A tryptophan, lying toward one end of a helical face of aromatic, aliphatic and charged residues, is the most distinctive feature of this site on a bacterial acyltransferase. A 71-residue minibinder meets that face with its first two helices. All structures and binding effects described here come from computation, and none has been measured in a laboratory.

Target sequence: MSIFRKIIFEFNKIYYPWKIRKTAKFYRGKLYVGGKSYVTGNTILGDNVCFNGMAISGKGEVNIGDNFHSGPGCQIITSFHNYEGNAIPYDDTFIDKDVIIGDNVWLGNNVIILGGVTIGEGAIIQAGSVVCKNIPPYAIAGGHPAISFKYRDKDHYNKLKKEERFH

Starting binder sequence: DEELAEQFRVLVDYLKVNPEFRDQFFDILPSTKTNQETASKFLKLINNDKGLTPEQRDDLQKFIIKAYGSQ

Each variant carries one edit and is compared with the incumbent, the best design so far. Initially this is the starting binder.

R9Y, in helix 1, probably leaves the binder holding the target less tightly. Binder Arg9 rests against target Ile7 and forms a salt bridge with target Glu10, whereas the tyrosine variant cannot be placed reliably. A rigid ring may reach the glutamate less readily than a flexible polar chain does.

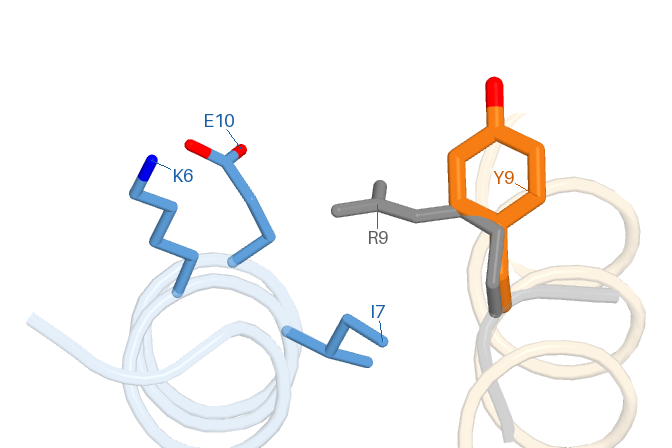
R9Y beside target Lys6, Ile7 and Glu10, with the old side chain gray, the new one orange and target residues blue. These views use one predicted model apiece and draw its polar contacts as dashes; the text goes by what most predictions agree on, which may be fewer bonds.

Carrying F26I in helix 2, the binder is predicted to fall far short of the incumbent. Binder Phe26 lies against target Phe11, Ile14, Tyr15 and Trp18. Isoleucine yields no dependable pose, suggesting that a short, branched chain cannot cover this broad, largely aromatic patch.

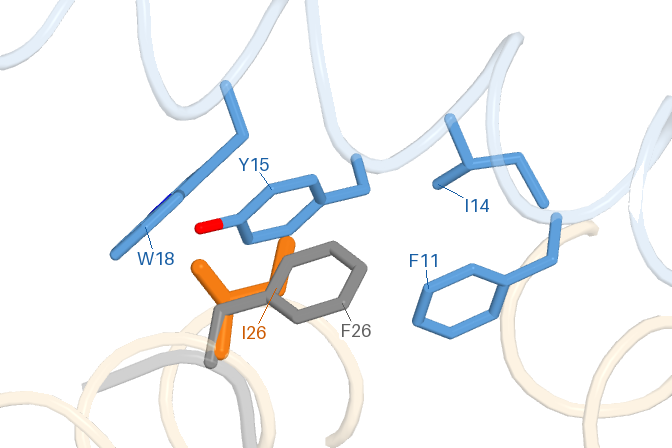
F26I overlaid on the earlier pose, with target Phe11, Ile14, Tyr15 and Trp18.

Relative to the incumbent, R22W in helix 2 sharply lowers predicted affinity. Binder Arg22 touches target Ile14, plausibly through its hydrocarbon stem. The variant's placement is uncertain, and the bulky indole may not fit there.

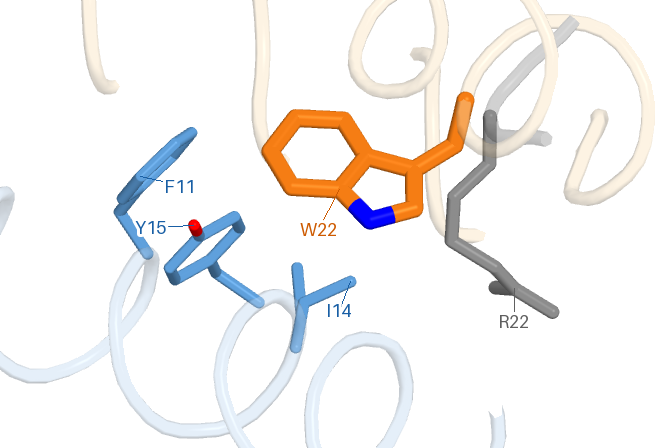
R22W overlaid on the earlier pose, with target Phe11, Ile14 and Tyr15.

The D27L variant, edited in helix 2, is expected to bind more strongly than the incumbent. Binder Asp27 forms a salt bridge with target Lys22, while leucine instead lies against target Trp18. Binder Asp23 takes over the bridge, so the design seems to gain a hydrophobic contact cheaply, although binder Lys16 loses its packing against target Glu10. D27L is carried forward.

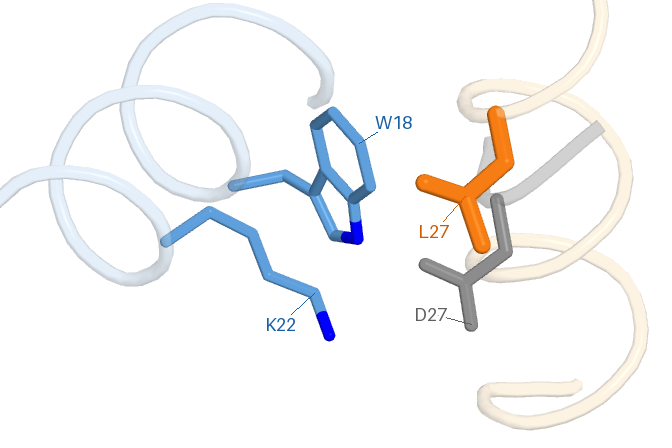
D27L beside target Trp18 and Lys22.

K16R, in helix 1, leaves predicted binding about as tight as before. Arginine keeps the salt bridge to target Glu10 but gives up lysine's contact with target Ile14. The bridges from binder Arg9 and Asp23 also vanish, as does the like-charge encounter between binder Asp13 and target Glu10. These changes may offset one another, and the incumbent stays.

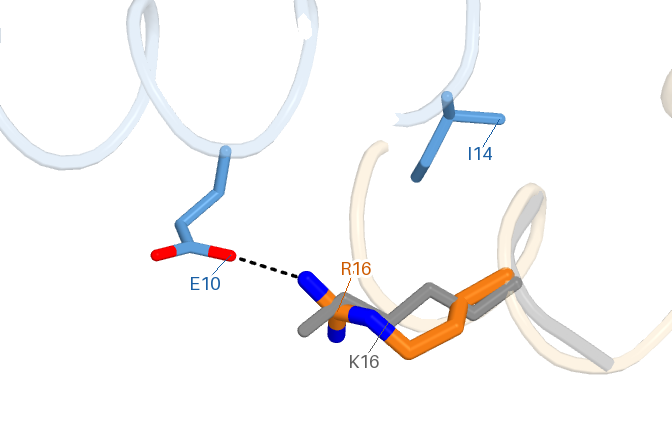
K16R beside target Glu10 and Ile14.

With F8Y in helix 1, the binder greatly underperforms the incumbent in modelled binding. Binder Phe8 sits among target Phe4, Ile7, Ile8 and Phe11, and the variant has no well-defined pose. The added hydroxyl is probably costly to bury in such nonpolar surroundings.

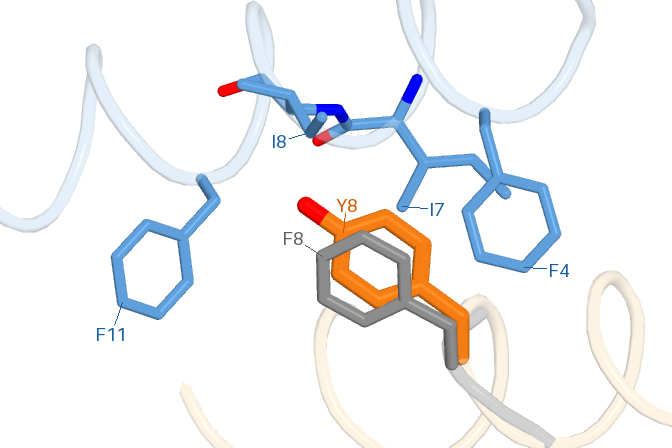
F8Y overlaid on the earlier pose, with target Phe4, Ile7, Ile8 and Phe11.

With the incumbent as the baseline, R9Q raises computed affinity. Glutamine preserves the contact with target Ile7 and exchanges the salt bridge to target Glu10 for a hydrogen bond. A flexible polar side chain apparently serves here without a positive charge. R9Q joins D27L in the incumbent.

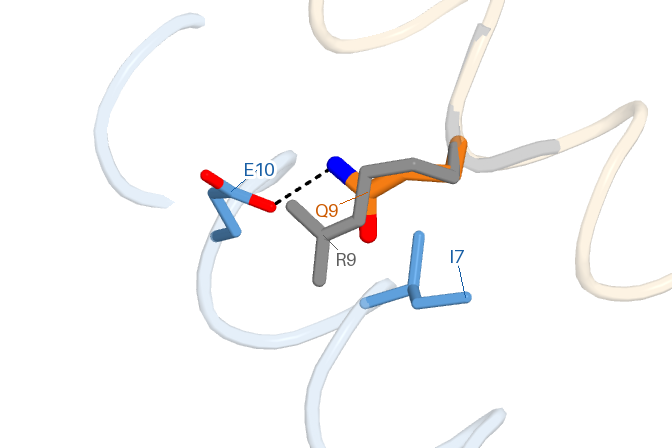
R9Q beside target Ile7 and Glu10.

The R22E variant is predicted to bind much more weakly than the incumbent. It replaces the arginine that leans on target Ile14, and no trustworthy pose emerges. Glutamate is shorter and reverses the charge; taken with R22W, this suggests that a long, slender cation suits the position.

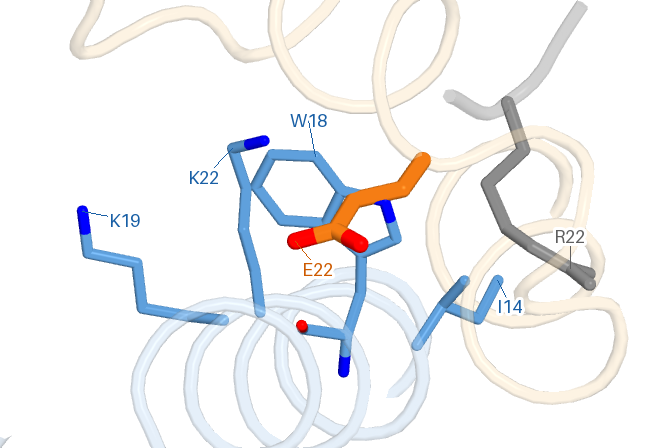
R22E overlaid on the earlier pose, with target Ile14, Trp18, Lys19 and Lys22.

L15F, in helix 1, is expected to leave binding far looser. In the incumbent, binder Leu15 touches target Phe11 and Ile14, but phenylalanine makes no lasting contact and the binder shifts. Binder Ala5 and Phe8 lose target Phe4, and Phe8 also loses target Ile8. New contacts from binder Leu4, Phe8 and Val12 to target Ile7, Glu10 and Ile14, respectively, do not appear to compensate. The ring is probably too large.

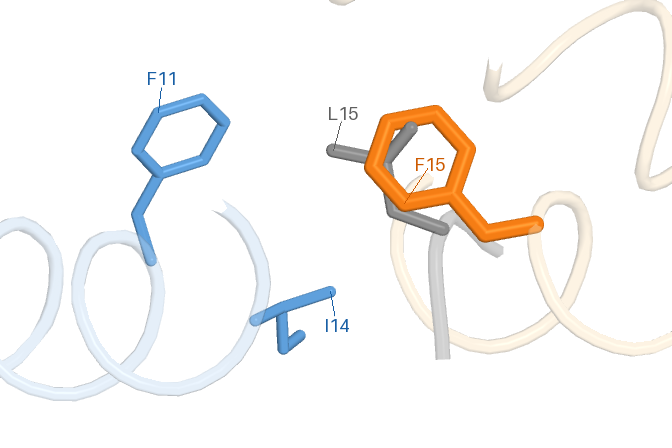
L15F beside target Phe11 and Ile14.

The binder bearing F25L in helix 2 trails the incumbent by a wide margin in predicted binding. Binder Phe25 meets target Phe11, while leucine has no consistent contact with the target. The smaller side chain presumably lacks the reach.

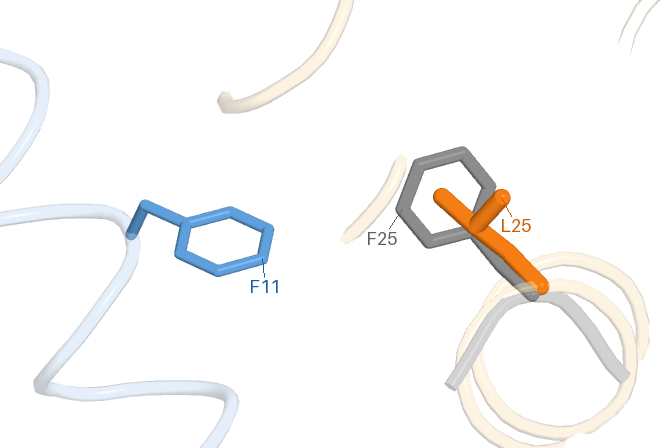
F25L beside target Phe11.

Against the incumbent, F8H greatly reduces modelled affinity. Histidine replaces the ring nestled among target Phe4, Ile7, Ile8 and Phe11, and the complex becomes poorly defined. As with tyrosine, aromatic character seems insufficient when it brings polarity into this patch.

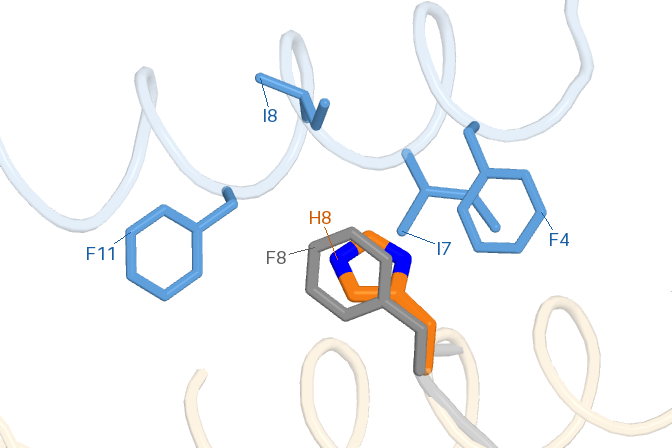
F8H overlaid on the earlier pose, with target Phe4, Ile7, Ile8 and Phe11.

The F25N variant is expected to show far weaker binding than the incumbent. It removes the ring that touches target Phe11 and cannot be positioned with confidence. Asparagine is both small and polar, which reinforces the inference that this contact needs a large hydrophobic group.

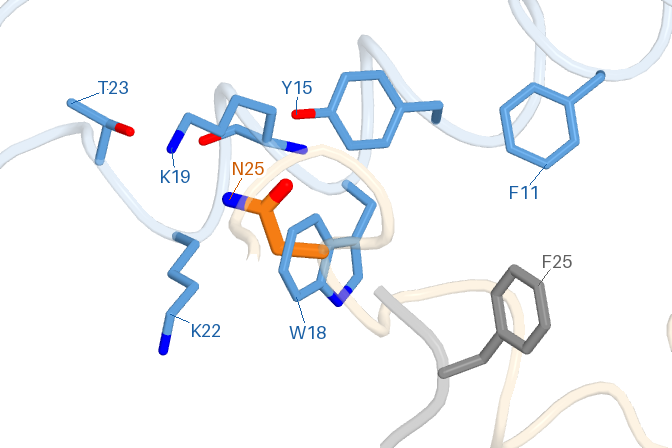
F25N overlaid on the earlier pose, with target residues including Phe11, Tyr15 and Trp18.

F26L is predicted to leave the binder much less tightly bound. Leucine still reaches target Phe11, Tyr15 and Trp18 but misses target Ile14, and binder Phe8 loses touch with target Phe11. Together with F26I, this implies that the ring's breadth matters as well as its hydrophobicity.

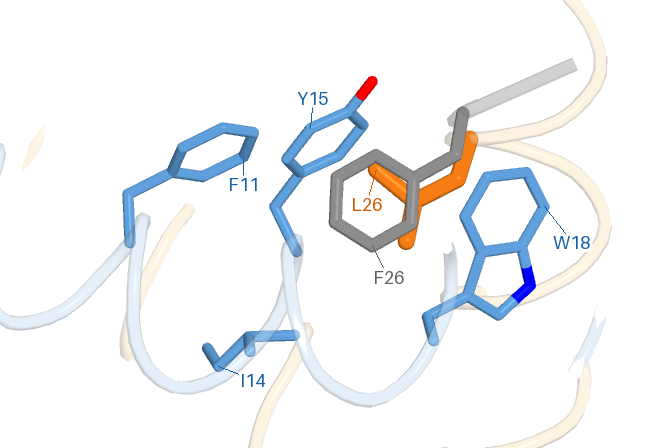
F26L beside target Phe11, Ile14, Tyr15 and Trp18.

Carrying Q9L, the binder falls far below the incumbent in computed binding. Leucine retains the contact with target Ile7 but cannot hydrogen-bond to target Glu10. Binder Asp13 no longer sits close to that glutamate, yet any relief from repulsion seems outweighed by the loss of a polar partner.

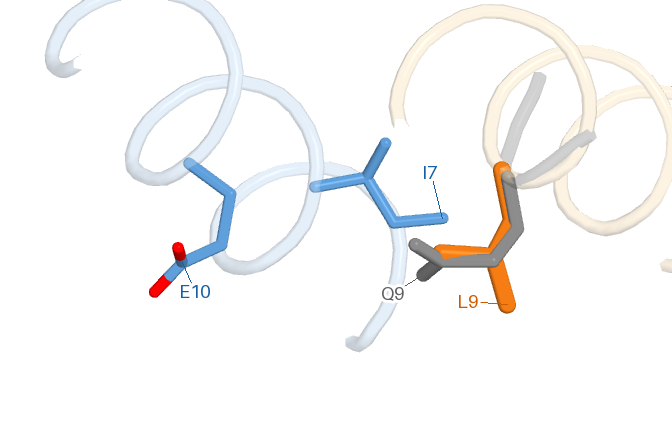
Q9L beside target Ile7 and Glu10.

Compared with the incumbent, A5P in helix 1 steeply lowers predicted affinity. Binder Ala5 fits against target Ile3 and Phe4, whereas the proline variant has no reliable placement. Proline lacks a backbone amide hydrogen and may distort this turn of the helix.

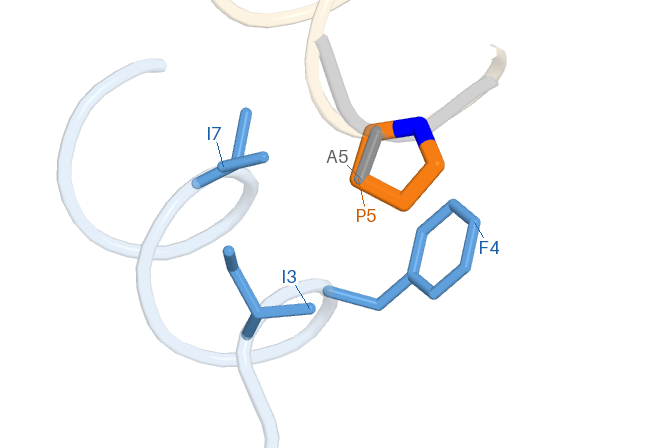
A5P beside target Ile3, Phe4 and Ile7.

The V12Y variant, edited in helix 1, is expected to bind far more weakly than the incumbent. Binder Val12 is tucked against target Ile7, Glu10 and Phe11. Tyrosine leaves the pose unresolved, perhaps because its ring crowds a space suited to a compact residue.

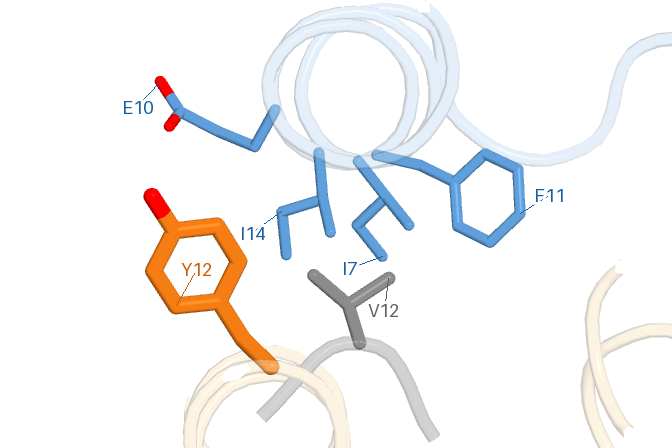
V12Y beside target Ile7, Glu10, Phe11 and Ile14.

P30D, in helix 2, is predicted to leave the binder gripping the target more tightly. Binder Pro30 has no stable target contact. Aspartate forms a hydrogen bond to target Tyr15 and a salt bridge with target Lys19, and lies against both of these and target Trp18. Binder Leu29 also gains contacts with target Phe11 and Tyr15. The new polar pairings and the removal of proline from the helix may both contribute. P30D is carried forward.

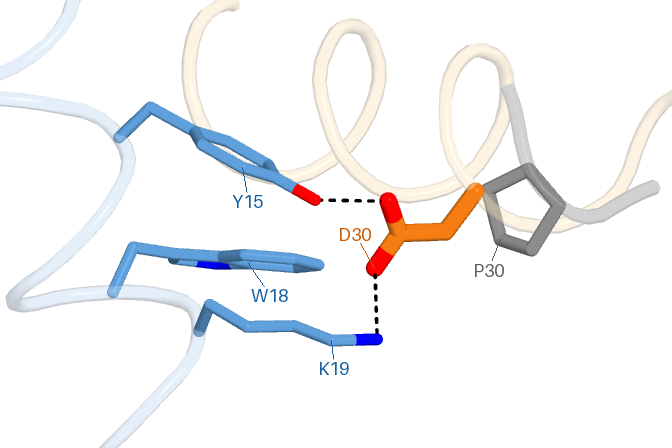
P30D beside target Tyr15, Trp18 and Lys19.

The best design overall combines R9Q, D27L and P30D, and its predicted binding is far better than that of the starting binder, with a confidently modelled interface.

Final binder sequence: DEELAEQFQVLVDYLKVNPEFRDQFFLILDSTKTNQETASKFLKLINNDKGLTPEQRDDLQKFIIKAYGSQ

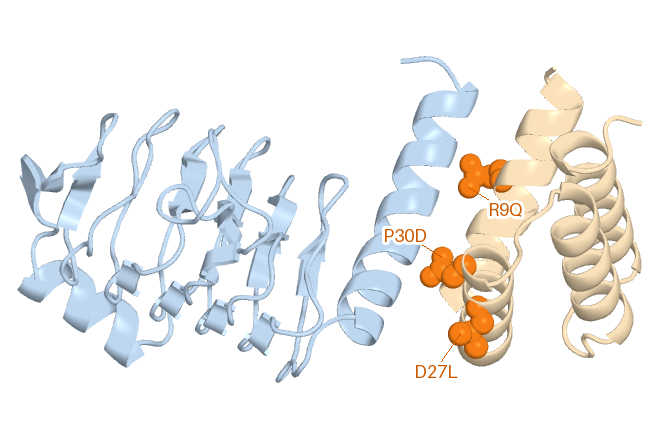
The final complex, with the target pale blue, the binder pale orange and the side chains changed by R9Q, D27L and P30D as orange spheres.

For this target, the predictions favor a closely fitted hydrophobic core. Binder Phe8 covers target Phe4, Ile7, Ile8 and Phe11, binder Phe25 meets target Phe11, and binder Phe26 spans target Phe11, Ile14, Tyr15 and Trp18. Phenylalanine is preferred to every replacement tried at these positions. Aliphatic side chains complete the core, with binder Val12 and Leu15 beside target Phe11 and binder Leu27 on target Trp18.

Around that core, the predictions favor matched polar partners: binder Gln9 for target Glu10, lysine or arginine at binder position 16 for the same glutamate, and binder Asp30 for target Tyr15 and Lys19. Binder Arg22 is best retained, although its contact with target Ile14 does not fully explain its importance. The changes they disfavor in the binder are polar rings at position 8, smaller side chains at 25 or 26, bulky rings at 12, 15 or 22, an acid at 22, leucine or tyrosine at 9, and proline at helical positions 5 and 30.